The target is a bacterial DUF2007 domain-containing protein.

Target sequence: MLERDLKELLAVEGSLEAEIIKSKLESFAIPVLLQYEAVGRIFGITMNGLGKVKIMVPESFLEEARKVLAE

Starting nanobody (numbered sequentially along the chain, as is the target): QVQLVESGGGVVQTGDSLMLSCTVSGHLSRIITMGWFRQTPRKQREFVAAISYEGDRKIYGNSVKGRFTVSRDNAKNMVYLRMNSLKPEDTAVYFCAVDKLIVLPDGSVILEKYWGQGTQVTVSS

Structure prediction before any mutation:
């Protein structure tokens, strides 16, 4: 249900950056899904995230997520 | 905003070790990742290594894994790249980079990468 309402919060150029942001948001109880480009999935975990990673959150959490990251 | 200055490059021989340093200064809030990239004249910039701002996570490019180590000094706002078992293929300009979260005027947040000027590493056979 919630995954069908996911919106892009921001995009980053690497899996490490994405994991750090996801961890911060989840510490504030914000659900996060990382969305890799097809090339990124092939290389992302083993090749240090050469592709773009989209950080997706439910629409209802967008403003809260922005506030958390602005701090 | 953020200034990065690399040092430690030079000419070395195959098998040698070298340590690069990067001093990070300016507005350092919201930096989440620091790392190293390299470039030769005919190829696109290649990822080498990165470390989280907290220092608890590290990731390496496949061509350097097991030979290079990234680290940082939180007190000095420095990031390091120790390069062991150097090969001629490691010859490149090495760039320090940081990722910073930026708040736009409309309140949205983006990720922006800042680059140093680069330092040349040349590995002779």
């Amino acid at each position: 249900m919630l995954e069908r309402d996911l919106k892009e919060l921001l995009a980053v150029e690497g899996s490490l950056e994405a994991e750090i942001i996801k961890s911060k948001l989840e510490s504030f109880a914000i659900p996060v899904l990382l969305q890799y480009e097809a090339v990124g999935r092939i290389f992302g975990i083993t090749m240090n995230g050469l592709g773009k990673v989209k950080i997706m959150v439910p629409e209802s959490f967008l403003e809260e997520a922005r506030k958390v990251l602005a701090e | 905003q953020v200034q990065l200055v690399e040092s430690g490059g030079g000419v070395v021989q195959t098998g040698d070790s070298l340590m690069l340093s990067c001093t990070v200064s300016g507005h350092l809030s919201r930096i989440i990742t620091m790392g190293w990239f390299r470039q030769t004249p005919r190829k696109q910039r290649e990822f080498v290594a990165a470390i989280s701002y907290e220092g608890d996570r590290k990731i390496y490019g496949n061509s350097v894994k097991g030979r290079f180590t990234v680290s940082r000094d939180n007190a000095k706002n420095m990031v390091y790249l120790r390069m062991n078992s150097l090969k001629p293929e490691d010859t490149a300009v090495y760039f320090c980079a940081v990722d910073k979260l930026i708040v736009l005027p409309d309140g949205s947040v983006i990720l922006e990468k800042y680059w140093g000027q680069g330092t040349q590493v040349t590995v002779s056979s």

Nothing here is measured: the structures are modelled, and each effect on binding is a computed judgement of the predicted interface.

## Trial 1: Lys113→Arg

Lys113→Arg, in the binder's CDR3, is predicted to improve binding. The lysine forms a salt bridge with Glu17, on a target helix. Arginine keeps it and adds a hydrogen bond to the backbone of target Glu13. Its broad guanidinium group can donate hydrogen bonds in several directions, which probably lets it serve both partners. This design becomes the template, the running best on which changes are made.

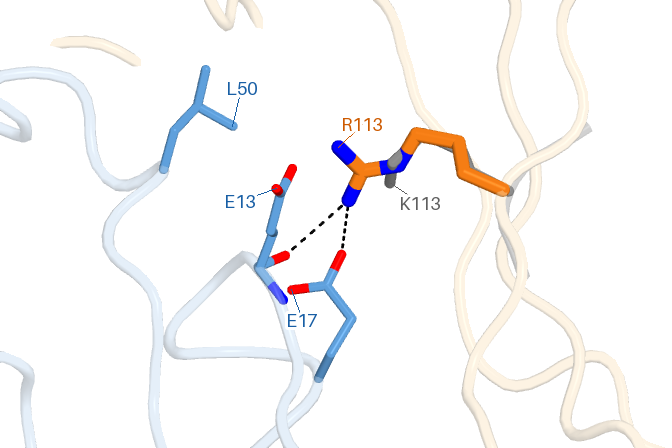
Lys113→Arg beside target Glu13, Glu17 and Leu50, with the old side chain gray, the new one orange and target residues blue. The close-ups each come from a single predicted structure, whose polar contacts are dashed; the description keeps to bonds found in a majority of the models.

## Trial 2: Ile51→Leu and Asp99→Gln

With Ile51→Leu in CDR2 and Asp99→Gln in CDR3, the design outperforms the template in silico by a wide margin. Either residue at 51 only grazes target Leu16. Asp99, however, holds a negative charge close to target Glu17, whereas the neutral glutamine hydrogen-bonds to that glutamate and to the Glu13 backbone. Relief of the repulsion is the likeliest source of the gain, though the changes are not tested separately. Binder Arg113 loses its salt bridge along the way. Both changes are carried forward.

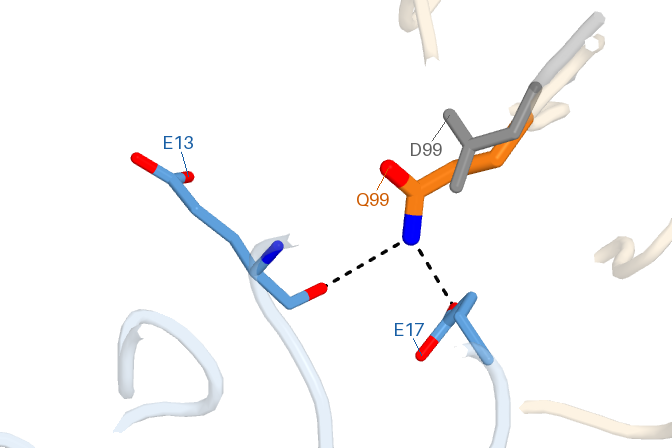
Asp99→Gln with target Glu13 and Glu17.

## Trial 3: Arg30→Phe and Ile110→Leu

Arg30→Phe in CDR1, together with Ile110→Leu in CDR3, is predicted to impair binding severely. The variant cannot be placed reliably on the target, so there are no new contacts to read. In the template, Arg30 lies against target Ala70 and Glu71 and hydrogen-bonds to the Ala70 backbone, while Ile110 just brushes target Leu10. A phenylalanine side chain cannot make that bond, which makes position 30 the stronger suspect. Neither change is kept.

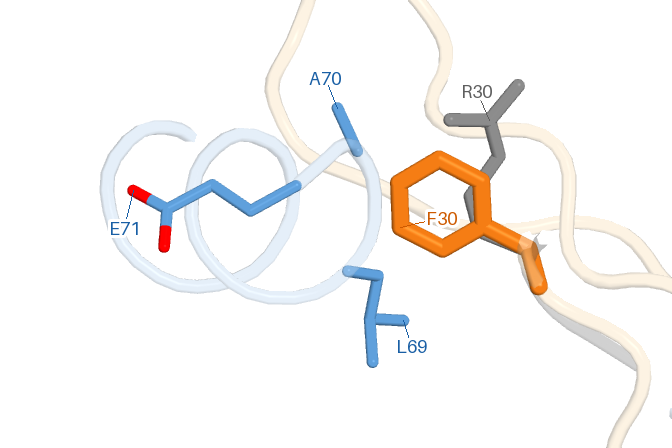
Arg30→Phe near target Leu69, Ala70 and Glu71, with the variant laid onto the earlier design's pose.

## Trial 4: Arg30→Val

Arg30→Val on its own is far inferior by the score, and again no dependable binding mode emerges. This time the loss belongs to position 30 alone. Arginine reaches the end of the target's C-terminal helix, where exposed backbone carbonyls and a nearby glutamate suit a positively charged hydrogen-bond donor. Valine, like phenylalanine, offers neither charge nor a side-chain donor, and that plausibly costs the binder an anchor. Arg30 stays.

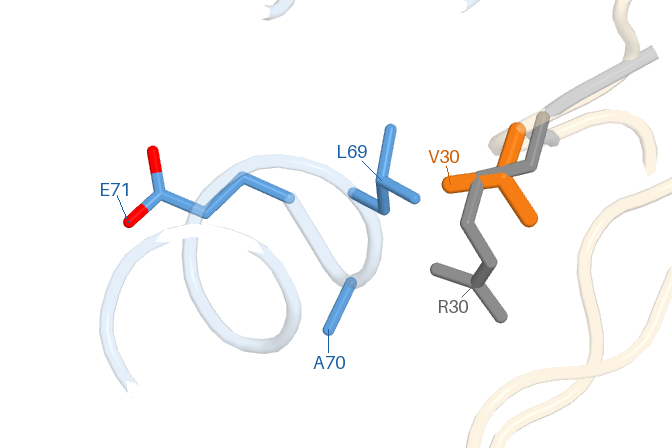
Arg30→Val with target Leu69, Ala70 and Glu71.

## Trial 5: Ile32→Leu and Ser52→Tyr

The pairing of Ile32→Leu in CDR1 with Ser52→Tyr in CDR2 is predicted to destabilize the complex greatly. In the template, Ile32 rests against target Glu17 and Ile21, and Ser52 sits at the fringe of Leu16 and Ile20 on the same helix. The variant's placement is too uncertain to show what the replacements do. One shifts a branch point and the other adds a ring with a hydroxyl, but this trial cannot assign the loss to either. The template stands.

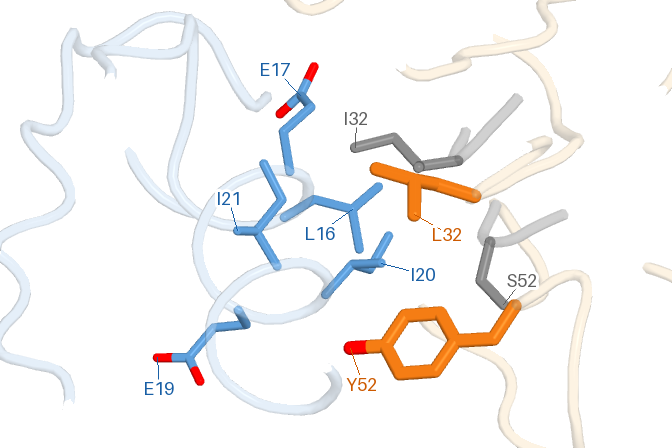
Ile32→Leu and Ser52→Tyr with target Leu16, Glu17, Glu19, Ile20 and Ile21.

## Trial 6: Arg113→Asn

Changing CDR3's Arg113 to asparagine gives a design that badly underperforms in silico and has no trustworthy docked arrangement. The template's arginine hydrogen-bonds to the backbone of target Glu13. Asparagine can also donate hydrogen bonds, but it is much shorter and uncharged. Since both lysine and arginine support a modelled complex, reach and positive charge seem to matter beside this acidic patch. Arginine is retained.

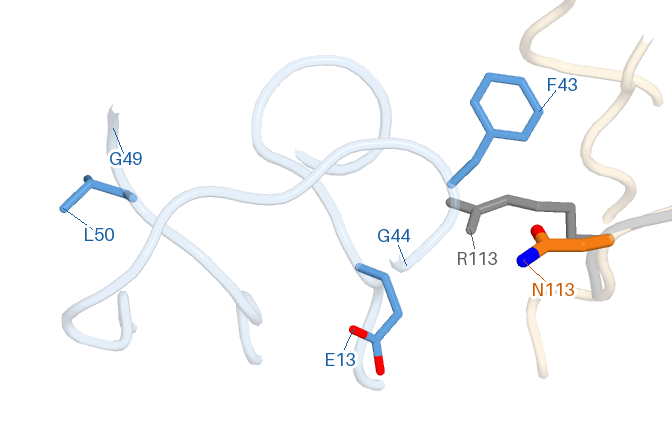
Arg113→Asn with target Glu13, Gly49 and Leu50 among the residues drawn.

## Trial 7: Leu101→Phe

Leu101→Phe, in CDR3, is predicted to impair binding. Leucine leans on target Leu69, and the ring keeps that contact while extending to Ile21. Elsewhere, binder Arg57 gains a hydrogen bond to target Ser23, and framework Phe47 leaves target Asn48. These contacts do not clearly explain the decline. The rigid ring may fit less comfortably between the target's helices and nudge the binder out of position. Leu101 remains.

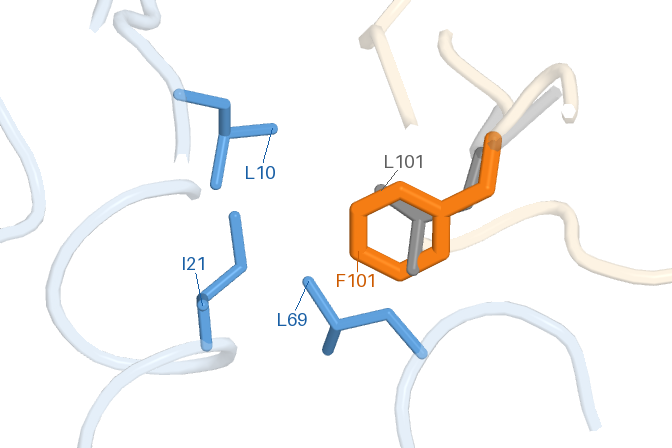
Leu101→Phe with target Leu10, Ile21 and Leu69.

## Trial 8: Gln99→Ser and Val109→Ile

Gln99→Ser and Val109→Ile, both in CDR3, make a design that is superior by the score. Serine gives up glutamine's hydrogen bonds and only skims target Glu17, while binder Arg113 recovers its salt bridge to that residue. Isoleucine keeps valine's contacts with target Arg66 and Leu69 and, being a carbon larger, also meets Ala70. Binder Ile32 moves from target Ile21 to Ile20.

The gain could come from the restored salt bridge, fuller nonpolar packing, or both. It also suggests that being neutral matters more at 99 than glutamine's particular bonds. Both changes enter the template.

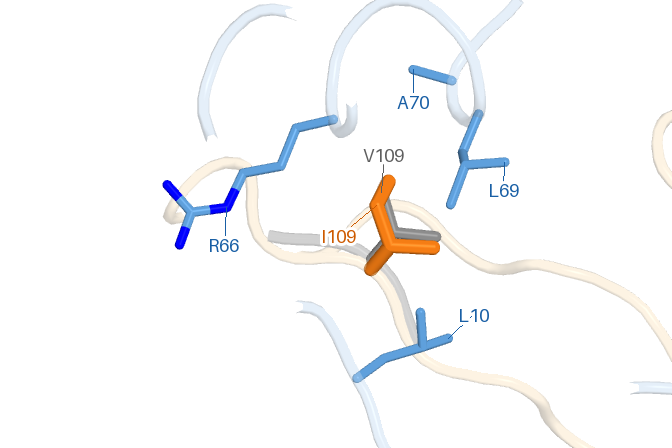
Val109→Ile with target Leu10, Arg66, Leu69 and Ala70.

## Trial 9: Thr33→Tyr

Thr33→Tyr in CDR1 falls far below the template by the score. Threonine touches target Leu16 and Glu17 and hydrogen-bonds to the latter. Tyrosine does all this and reaches Ile20 too, but the surrounding interface rearranges. Binder Ile32 picks up target Ile21, Ile59 picks up Ile20 and Phe47 picks up Leu16. Meanwhile, framework Phe37 and Phe47 both lose target Leu50, and binder Arg57 loses Leu16. The large ring may act as a wedge, gaining local contact at the expense of the framework's hold on the Leu50 loop. Threonine is kept.

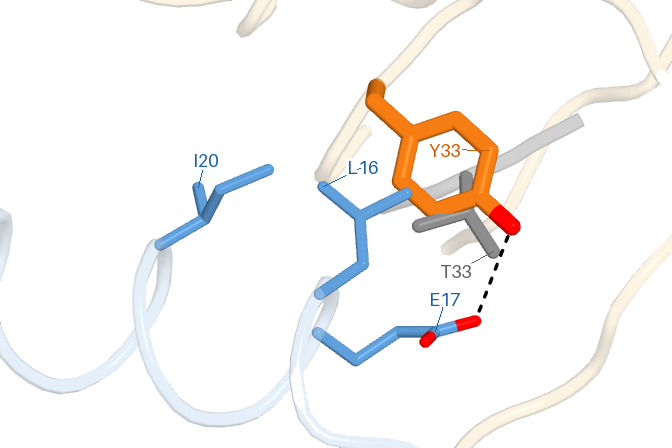
Thr33→Tyr with target Leu16, Glu17 and Ile20.

## Trial 10: Ile32→Leu and Leu111→Glu

Combining Ile32→Leu in CDR1 with Leu111→Glu in CDR3 is predicted to destabilize the complex markedly. The binder shifts to a different pose. Residue 32 leaves target Glu17 and Ile20 for Ser15, Tyr36 and Met47. Residue 111 leaves Val12 and Glu17 to lie against Leu34, forming a salt bridge with Lys22 but also approaching the like-charged Glu19. In the original pose, glutamate would put a negative charge against nonpolar Val12 and acidic Glu17, a plausible reason for the move. Both changes are dropped.

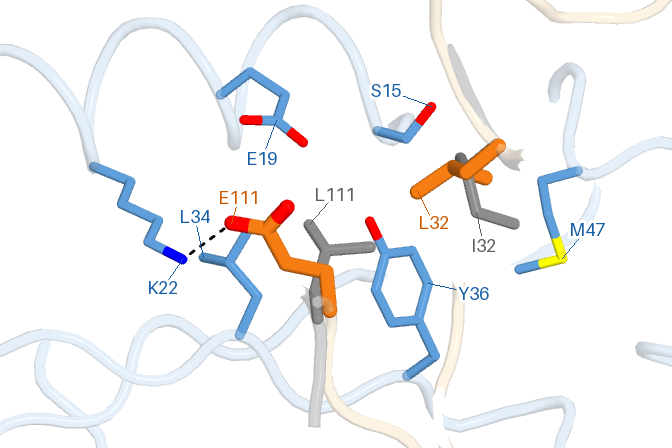
Leu111→Glu and Ile32→Leu with target Ser15, Glu19, Lys22, Leu34, Tyr36 and Met47, the old binder laid onto the new pose.

## Trial 11: Ser29→Leu and Ile32→Leu

Ser29→Leu and Ile32→Leu, both in CDR1, leave predicted binding about the same. Neither residue at 29 engages the target consistently. Leu32 stays against target Glu17 and trades Ile20 for Ile21, one aliphatic neighbour for another. Binder Ser99 gains a hydrogen bond to Glu17, while Phe47 loses target Leu50. These small shifts appear to balance, and the template is unchanged.

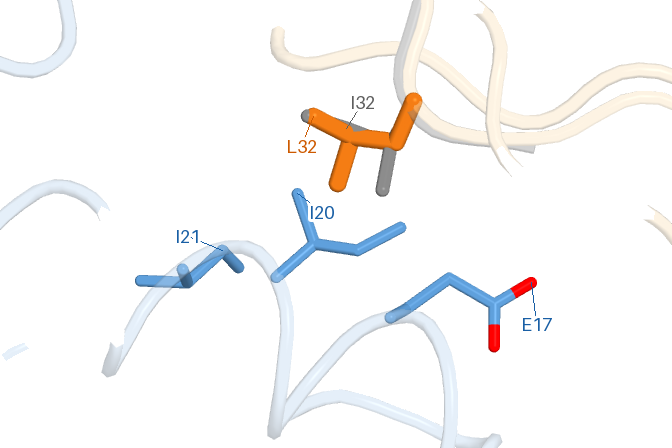
Ile32→Leu with target Glu17, Ile20 and Ile21.

## Trial 12: Ser52→Phe and Leu111→Trp

A design with Ser52→Phe in CDR2 and Leu111→Trp in CDR3 matches the template in silico. Phenylalanine contacts target Ile20, as serine now does. Tryptophan keeps leucine's partners, Val12 and Glu17, adds Glu13 and hydrogen-bonds to Glu17, as does binder Ser99. Against that, binder Ile32 loses Glu17, Thr33 loses Leu16 and Phe47 loses Asn48. Both rings seem to be accommodated, so size alone is an unlikely explanation for the loss in trial 5. With no net gain, neither change is adopted.

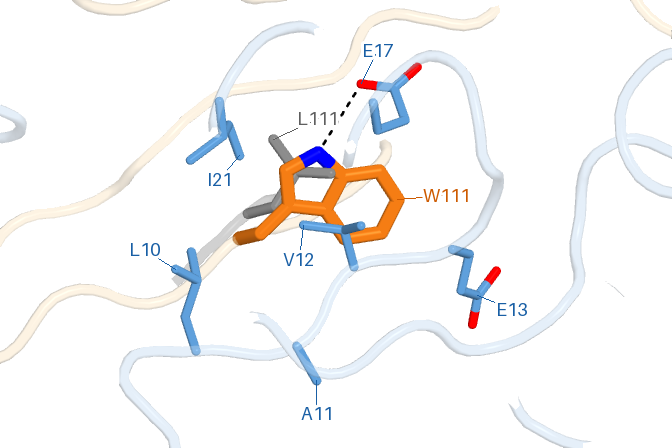
Leu111→Trp with target Val12, Glu13 and Glu17 among the residues drawn.

## Trial 13: Ile32→Leu

Made alone, Ile32→Leu is essentially neutral by the score. This CDR1 leucine keeps target Glu17 and Ile20 and adds Ile21, and binder Ser99 again hydrogen-bonds to Glu17. Either isomer appears to cover this stretch of helix adequately. That points to Leu111→Glu as the damaging change in trial 10. It also casts suspicion on Ser52→Tyr in trial 5, though less firmly, since that trial uses an earlier template. Ile32 stays.

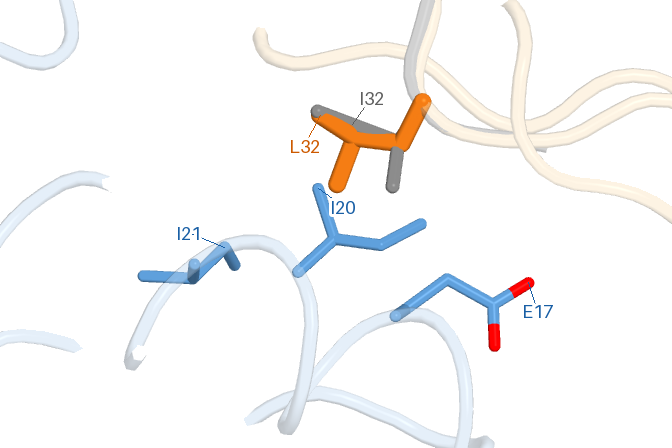
Ile32→Leu with target Glu17, Ile20 and Ile21.

## Trial 14: Lys58→Thr

Lys58→Thr, in CDR2, has no appreciable predicted effect on binding. Neither side chain makes lasting contact with the target, which probably explains why the charge is dispensable. Binder Phe47 loses its contact with target Asn48 at no evident cost. The change is not carried forward.

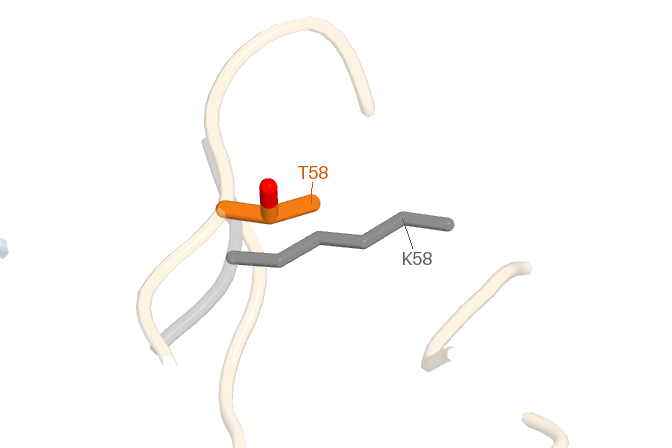
Lys58→Thr, with no target residue close enough to be drawn.

## Trial 15: Leu51→Ile and Glu112→Lys

Leu51→Ile in CDR2 and Glu112→Lys in CDR3 together perform on a par with the template in silico. Position 51, back to its starting residue, still only grazes target Leu16. Position 112 stays clear of the target with either charge. Unless the two effects cancel, this supports Asp99→Gln as the main source of the gain in trial 2. The template is retained.

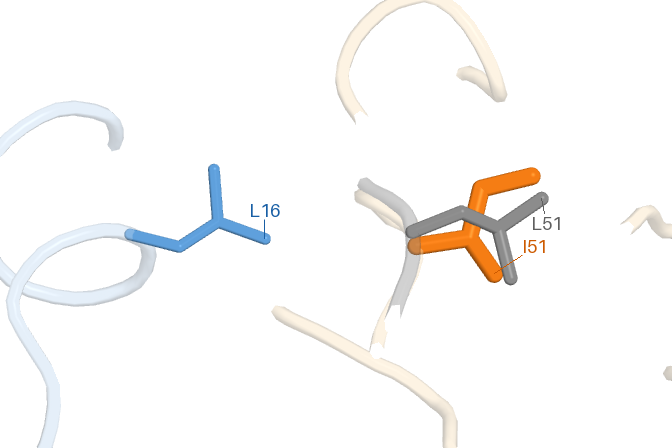
Leu51→Ile with target Leu16.

## Trial 16: Ser108→Thr and Ile109→Phe

The adjacent CDR3 changes Ser108→Thr and Ile109→Phe are predicted to impair binding greatly. Threonine loses serine's marginal contact with target Arg66. Phenylalanine keeps Arg66, Leu69 and Ala70 and adds Leu10. Binder Leu101 gains target Ile21 and Ser99 hydrogen-bonds to Glu17, while Phe47 loses Leu50. The contacts do not account for so large a drop. The ring may crowd a site suited to valine or isoleucine, or threonine may alter the loop's shape. Neither change is kept.

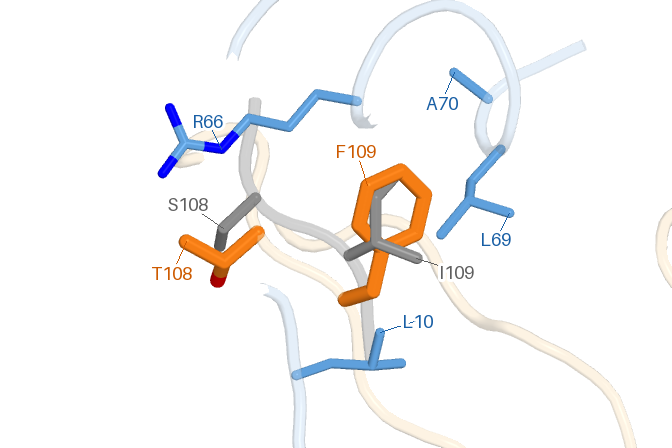
Ile109→Phe and Ser108→Thr with target Leu10, Arg66, Leu69 and Ala70.

## The resulting design

The best design overall comes from trial 8 and carries Ile51→Leu, Asp99→Ser, Val109→Ile and Lys113→Arg. It far outperforms the starting nanobody in silico, and its interface is predicted with confidence.

Final sequence: QVQLVESGGGVVQTGDSLMLSCTVSGHLSRIITMGWFRQTPRKQREFVAALSYEGDRKIYGNSVKGRFTVSRDNAKNMVYLRMNSLKPEDTAVYFCAVSKLIVLPDGSIILERYWGQGTQVTVSS

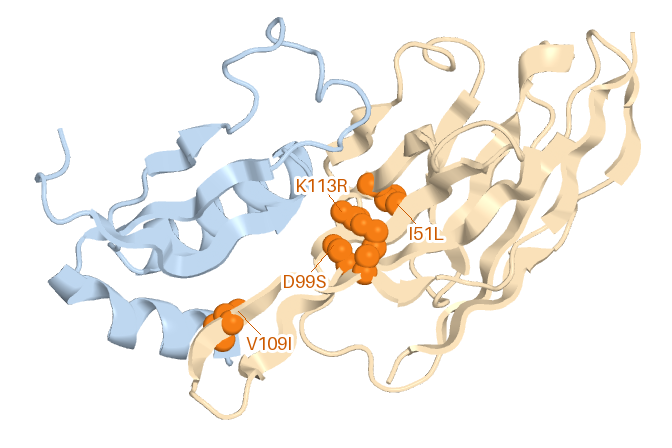
The whole final complex, with the target pale blue, the binder pale orange and the side chains that differ from the start as orange spheres.

## What this target wants

Around target Glu13 and Glu17, the predictions favor a long, positive side chain at binder position 113, preferably arginine, and a neutral polar one at 99. Threonine suits 33, and leucine or tryptophan at 111 covers target Val12. Acidic residues at 99 or 111 are best avoided, as is asparagine at 113.

At the target's C-terminal helix, the predictions favor Arg30 for its bond to the Ala70 backbone, with aliphatic Leu101, Val103 and Ile109 against Leu69, Ala70 and Arg66. Along the Leu16–Ile21 helix, isoleucine or leucine serves at 32, accompanied by binder Ser52, Arg57 and Ile59. Framework Phe37, Phe47 and Asn62, never varied here, hold the target's Asn48–Leu50 loop.

More contact is not necessarily better in these models. Nonpolar replacements for Arg30 and aromatic rings at 33 or 101 are disfavored, and so, less certainly, are phenylalanine at 109 and tyrosine at 52. The changes tried at peripheral positions 29, 51, 58 and 112 appear to matter little.